The target was a bacterial BON domain-containing protein.

Target sequence: MSRKKDLSIAPFKNESECLQINGLTIENRLDRVSLYGSLDITRDKEGLEKAAKLKEIVDSVVAAMTGEELPDKVEVEQPDTVKNPFA

Starting minibinder sequence: SEKARILREALLERFYKDPAVVEYIKELIKKYGMSENEAIDYAVRLGLKQLVKDFEKEYGIKSLSQKEEQEITQRVLNAVKNNKEFIAKLQ

A model of the two together, with the target as the first chain:
Amino acid sequence: MSRKKDLSIAPFKNESECLQINGLTIENRLDRVSLYGSLDITRDKEGLEKAAKLKEIVDSVVAAMTGEELPDKVEVEQPDTVKNPFA
Amino acid sequence: SEKARILREALLERFYKDPAVVEYIKELIKKYGMSENEAIDYAVRLGLKQLVKDFEKEYGIKSLSQKEEQEITQRVLNAVKNNKEFIAKLQ
Repeated sequence: MSRKKDLSIAPFKNESECLQINGLTIENRLDRVSLYGSLDITRDKEGLEKAAKLKEIVDSVVAAMTGEELPDKVEVEQPDTVKNPFA
Repeated sequence: SEKARILREALLERFYKDPAVVEYIKELIKKYGMSENEAIDYAVRLGLKQLVKDFEKEYGIKSLSQKEEQEITQRVLNAVKNNKEFIAKLQ
């Protein structure tokens, strides 16, 4: 019997839900779900568990999007002039 | 370790004292649509990568382990996100 440590998000329903898998952050927003940071999925049982959790979250995002009418593409301004201040 | 402390303190000093870092984070939010949280995360990781590279070049030291980099990253993220004066600069 698995433990109920399965935190989840309601994709696109709020701006407040946030999950972490090690260094990877999964952040819910009304117009997107953002995945950022880093995650190593090592080739062992622990890595498999992390991969399965990530899949579960992504599957929920797909399910939410499949149930609605979507635009073909959202126009987003592409800012490519931001200079790295650390270089 | 001493190396990790030095890098962490150097990175924090850049965040708190270098206005170019604040402006970079603001641009990430504005131009890429990042949340404040994501923009800070991105900047911390970018800054650490550059400082490690610079530190290795200048002093010829060994690179950090993955565990050390993750620990520095988390400590800096926690410090920056909880620094009310810094967060106010992003407004």

All structures and binding changes described here were predicted by a computational model, not observed in an experiment.

The first mutant was E27I+E38Y+Q66A. In the starting binder, E27 on helix 2 lay against target V82, E38 on helix 3 touched target Y36 close to the target's own E27, and Q66 on helix 4 hydrogen-bonded to target D40. Predicted affinity rose, and this mutant became the template, the design on which further mutations were made. I27 kept the V82 contact, Y38 rested on target S34 and Y36, and A66 had no lasting partner. Replacing a repelled carboxylate with an aromatic ring plausibly helped, although no mutation was tested alone.

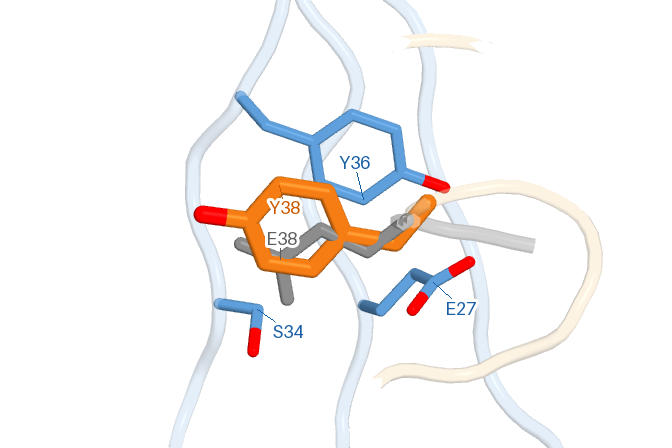
Binder E38Y beside target E27, S34 and Y36, with the old side chain gray, the new one orange and target residues blue. The close-ups each come from a single predicted structure, whose polar contacts are dashed; some don't hold up in repeat predictions, and the text doesn't count them.

M34D+Y38W changed a loop methionine that grazed target R29 and P79, along with the tyrosine on target S34 and Y36. The mutant was far less likely to bind, by the model. It could not be placed reliably on the target, so no contacts were available to explain the loss.

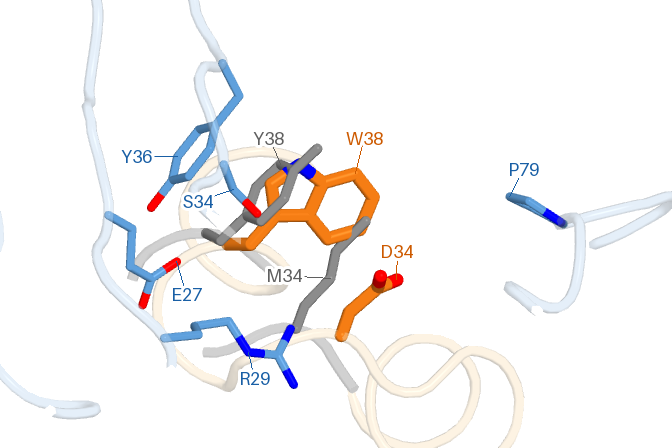
Binder Y38W and M34D with target E27, R29, S34, Y36 and P79.

Y32A removed a helix 2 ring that lay across target E77, Q78, P79 and V82. This mutant was predicted to bind better and became the template. The backbone of A32 hydrogen-bonded to target R32, and binder Y24 picked up target K83, while binder L11 left target F86. The small side chain probably let the end of the helix approach the arginine, a gain that outweighed the lost packing.

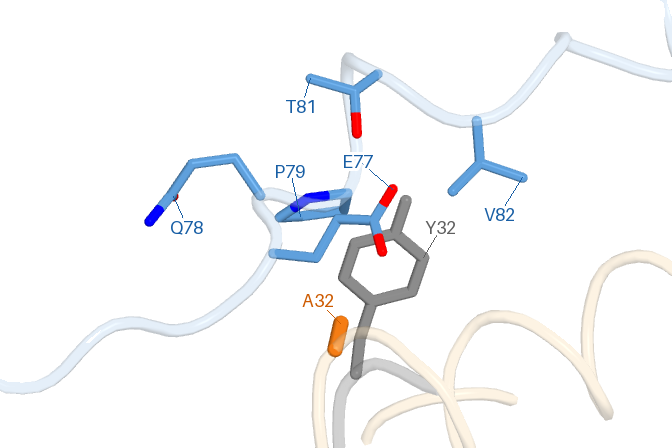
Binder Y32A with target E77, Q78, P79, T81 and V82.

A32H+Y38E+Y42D altered that alanine, bonded to target R32, and two helix 3 tyrosines: Y38 on target S34 and Y36, and Y42 on target P79. Predicted affinity fell steeply. H32 traded the arginine bond for packing on target P79 and V82 and a bond to the D80 backbone. E38 still touched target Y36 but again sat near target E27, and D42 held nothing steadily. Renewed charge repulsion and poorer cover of the proline were both likely costs.

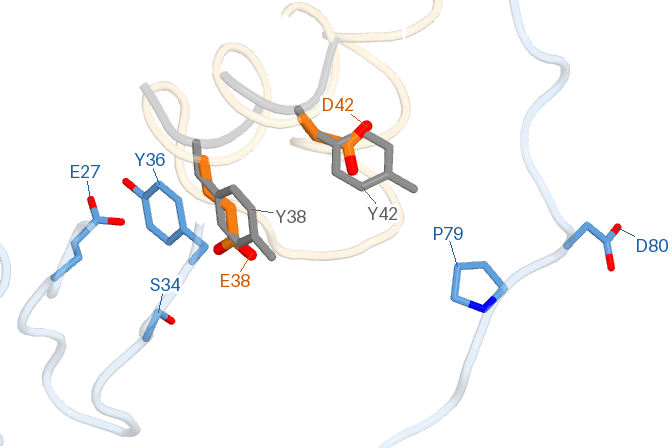
Binder Y38E and Y42D with target E27, S34, Y36, P79 and D80.

Y38W, on its own, enlarged the ring that rested on target S34 and Y36. The mutation was expected to reduce affinity. Tryptophan kept those partners and made a backbone hydrogen bond to Y36, but binder A32 lost its bond to target R32. The larger ring may have disturbed the fit nearby, suggesting that size mattered here as well as aromatic character.

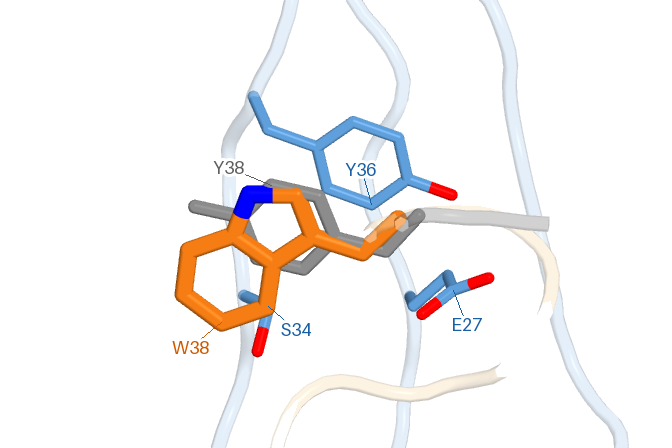
Binder Y38W beside target E27, S34 and Y36.

In F15I+L28K+D54E, the outgoing F15 had pressed against target F86, L28 had touched target P79, and D54 had only skimmed F86. The mutant was far inferior by the score. I15 still met F86 and E54 remained marginal, but K28 made no stable contact, and binder M34 and Y42 also came off P79. Putting a charge into the nonpolar group around that proline was a plausible cause, though the other mutations could have contributed.

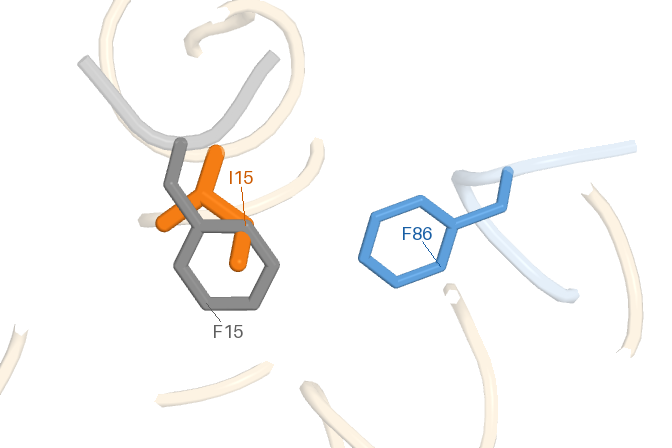
Binder F15I beside target F86.

K31Y+Y38F+R45Q replaced residues that touched, respectively, target E77, the S34 and Y36 pair, and G37. It was predicted to bind worse. Y31 stayed on E77 and added a hydrogen bond between their backbones, F38 kept the tyrosine's packing partners, and Q45 lost hold of the target. The shorter reach at 45 or the missing hydroxyl at 38 may have been responsible.

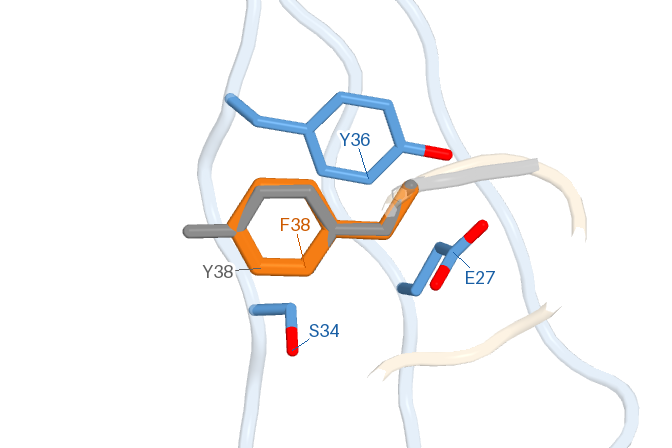
Binder Y38F beside target E27, S34 and Y36.

L11W+D41S changed a helix 1 leucine at the fringe of target F86 and a helix 3 aspartate lying against target Y36. Predicted affinity dropped sharply, and the model found no dependable arrangement for the complex. Crowding by the tryptophan and loss of the aspartate were both possible causes, which this mutant could not separate.

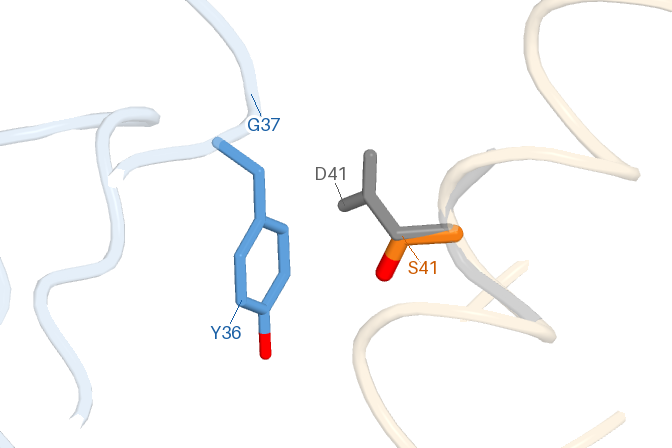
Binder D41S near target Y36 and G37, with the mutant laid onto the template's pose.

L46V+L51F altered two leucines on helix 3, of which L46 sat against target N84 and F86 and L51 had no regular partner. The mutant was more likely to bind, by the model, and became the template. V46 only brushed N84 and F86, and F51 just reached F86. Elsewhere, however, binder L11 and Y24 closed onto F86, and binder L28 reached target V82. The benefit therefore seemed to come from repacking of the surrounding side chains, with neither mutation's share known.

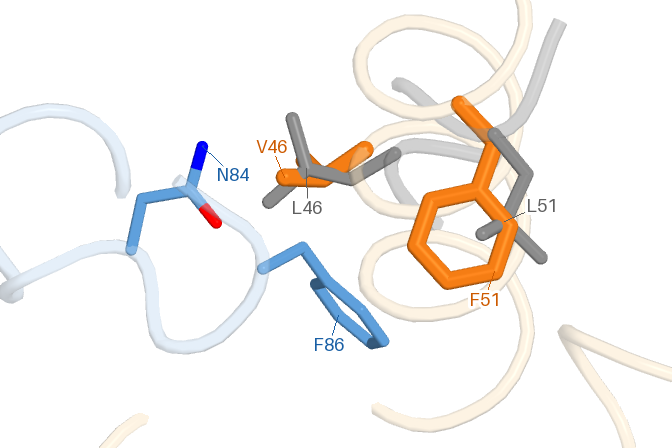
Binder L46V and L51F with target N84 and F86.

A20L+A32K+G33A enlarged three small residues. A20 had lightly touched target P85, A32 had met target P79 and bonded to target R32, and the backbone of loop residue G33 had bonded to target R29 and R32. The mutant was inferior by the score. L20 stayed peripheral, while K32 spread over target E77, Q78, P79, T81 and V82, forming hydrogen bonds and a salt bridge to E77. Yet neither K32 nor A33 bonded to R32, and the template's recent packing gains on F86 and V82 vanished. The lysine's new contacts apparently could not repay these losses.

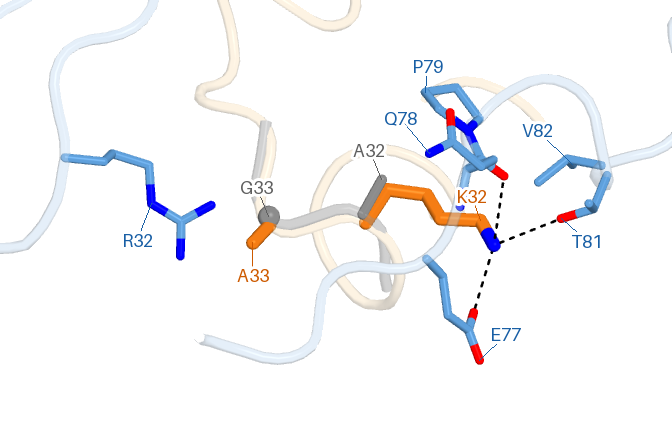
Binder A32K and G33A with target R32, E77, Q78, P79, T81 and V82.

M34R placed a positive charge at the loop position that leaned on target P79. This single mutation was expected to reduce affinity greatly. R34 bonded to the backbone of target E77 but lay close to target R32, which lost its bonds to binder A32 and G33. Repulsion between the arginines probably disrupted this backbone anchor, and the methionine's nonpolar contact was gone as well.

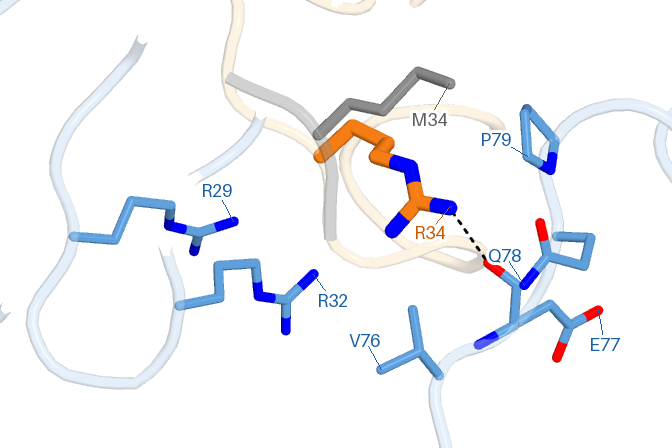
Binder M34R with target R29, R32, V76, E77, Q78 and P79.

I27E+A32F+Y38R replaced the isoleucine on target V82, the alanine at target R32 and P79, and the tyrosine on target S34 and Y36. The mutant was predicted to bind much worse. Binder E27 still touched V82, and F32 covered the stretch that Y32 once had, likewise without bonding to R32. R38 hydrogen-bonded to S34 and stayed on Y36, but came near target R32. With target E27 and R32 both close by, position 38 seemed a poor home for either charge.

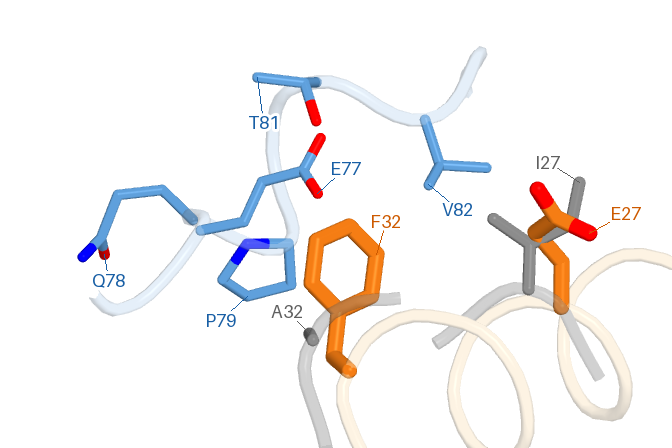
Binder A32F and I27E with target E77, Q78, P79, T81 and V82.

L11Y+G47L added bulk around target F86, which L11 contacted directly and G47 only faintly. Predicted affinity fell. Y11 remained on F86 and L47 reached target P85 and F86, but binder F15 and Y24 lost F86, and binder R14 lost its hydrogen bond to the P85 backbone. The larger residues appeared to displace existing contacts in a pocket that was already well filled.

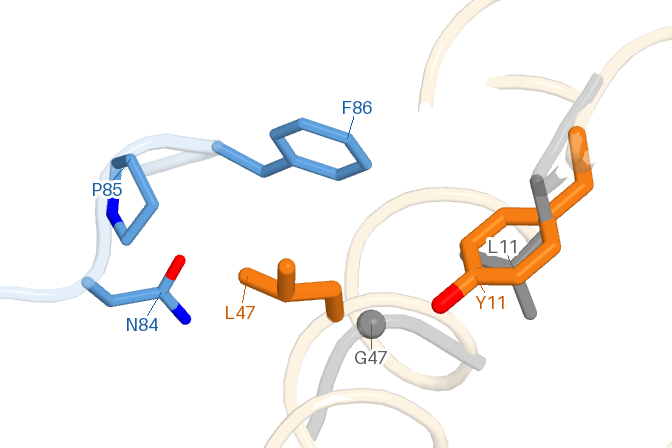
Binder G47L and L11Y with target N84, P85 and F86.

D41E+Y42L changed neighbors that rested on target Y36 and P79, respectively. By the model, binding became far less likely. The binder shifted on the target, with E41 forming salt bridges to target R29 and R32 and L42 meeting target Q78. Binder L11 and Y24 came away from target F86, and L28 from target V82. The salt bridges may have been made at the price of a poorer overall fit.

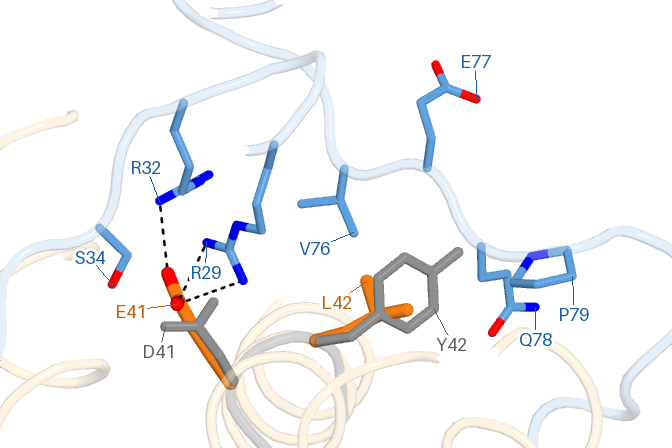
Binder D41E and Y42L with target R29, R32, S34 and V76 to P79, the old binder laid onto the new pose.

D41I exchanged only the aspartate against target Y36, putting a branched hydrocarbon in its place. The mutant was far inferior by the score and had no trustworthy binding pose. Contacts thus offered no explanation, but the result showed that D41 mattered more than its modest packing implied. Its charge, near target R29 and R32, may have been useful, provided it came on a short side chain.

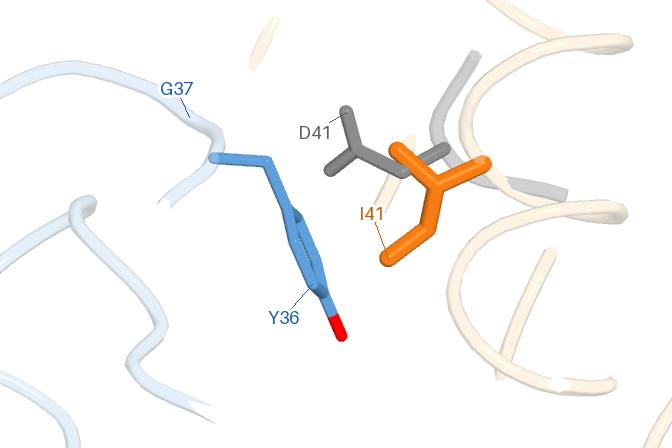
Binder D41I beside target Y36 and G37.

L11M+A43L modified the leucine on target F86 and a helix 3 alanine at the edge of the same ring. The pair was expected to reduce affinity. M11 retained F86 and L43 engaged target P85 and F86, while binder Y24 lost F86, L28 lost target V82, and A32 lost target P79. As in the mutant carrying G47L, extra bulk near this ring seemed to cost packing elsewhere.

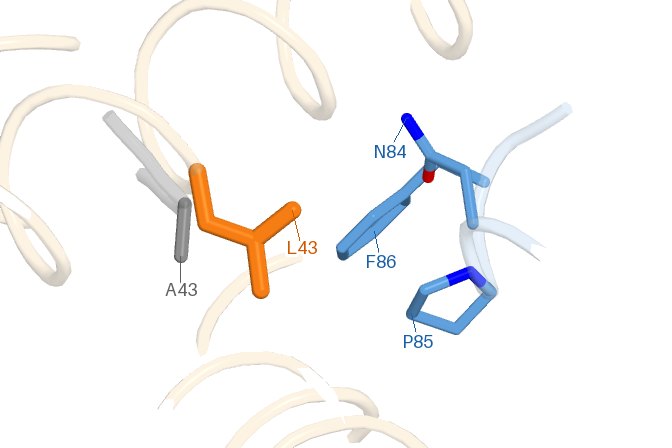
Binder A43L with target N84, P85 and F86.

F15I+D41T+Y42E replaced residues lying against target F86, Y36 and P79, in that order. Predicted affinity fell a long way. I15 and T41 kept their partners, but E42 made no persistent contact, and binder R45 left target G37. A carboxylate was probably a poor substitute for a ring on proline, though removing D41 could also have explained much of the decline.

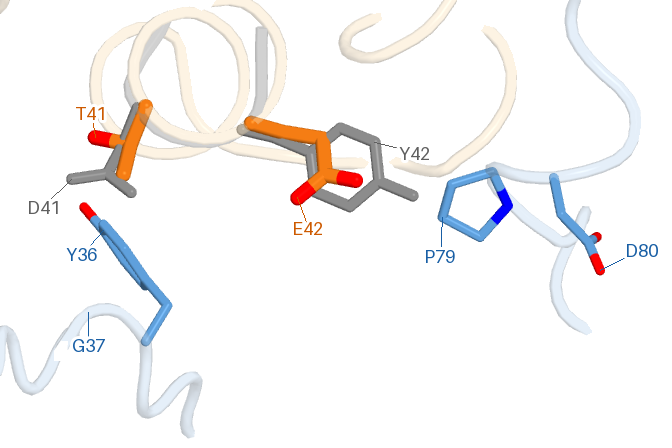
Binder D41T and Y42E with target Y36, G37, P79 and D80.

G33N+R45H+F51I altered the glycine bonded to target R29 and R32, the arginine on target G37, and the phenylalanine just within reach of target F86. The mutant was predicted to bind worse. N33 hydrogen-bonded to R29 but merely lay against R32, which also lost its bond to binder A32. H45 scarcely reached G37, and I51 had no steady partner. Loss of the backbone bonds to R32 was again a plausible cause, alongside thinner packing from helix 3.

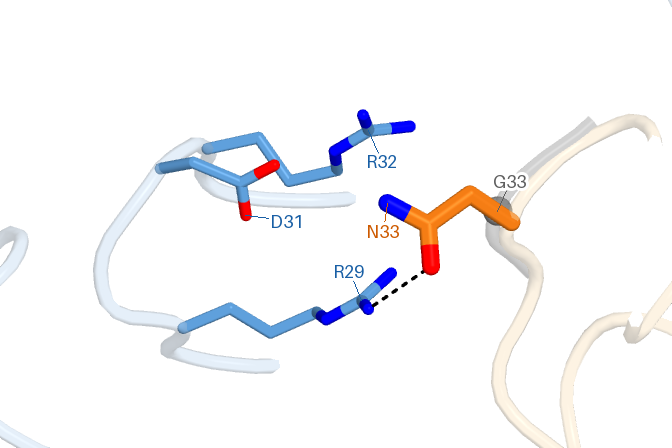
Binder G33N with target R29, D31 and R32.

The best design overall was therefore the template carrying E27I+Y32A+E38Y+L46V+L51F+Q66A. It was predicted to bind far better than the starting minibinder, and its interface was modelled with confidence.

Final sequence: SEKARILREALLERFYKDPAVVEYIKILIKKAGMSENYAIDYAVRVGLKQFVKDFEKEYGIKSLSAKEEQEITQRVLNAVKNNKEFIAKLQ

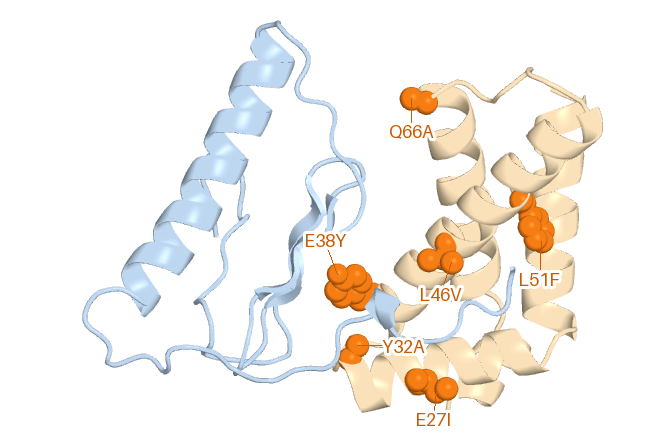
The whole final complex, with the target pale blue, the binder pale orange and side chains that differ from the start as orange spheres.

Taken together, the predictions favored a binder that held the target's C-terminal stretch in a largely nonpolar groove. Binder L11, R14, F15, V21, Y24 and Q50 surrounded target F86, with R14 also bonding to the P85 backbone. Binder Y24, I27 and L28 covered target V82, while L28, A32, M34 and Y42 gathered around target P79. Near F86, the preferred design paired V46 with F51 and kept positions 43 and 47 small.

Against the target's strands and the neighboring arginines, the predictions favored an uncharged aromatic residue at binder position 38, tyrosine over tryptophan, and aspartate at 41. The best design also retained S35, bonded to target E27, and the long R45 on target G37. Alanine at 32 and glycine at 33 appeared to leave the binder's backbone free to bond to target R29 and R32.

The clearest things to avoid, each disfavored by a single-mutation comparison, were tyrosine at binder position 32, arginine at 34, tryptophan at 38 and isoleucine at 41. Combined mutants argued, less directly, against charges at 28, 38 and 42 and against extra bulk at 43 and 47. New salt bridges and larger side chains brought no predicted gain when they came at the expense of the backbone bonds to target R32 or the existing packing around target P79 and F86.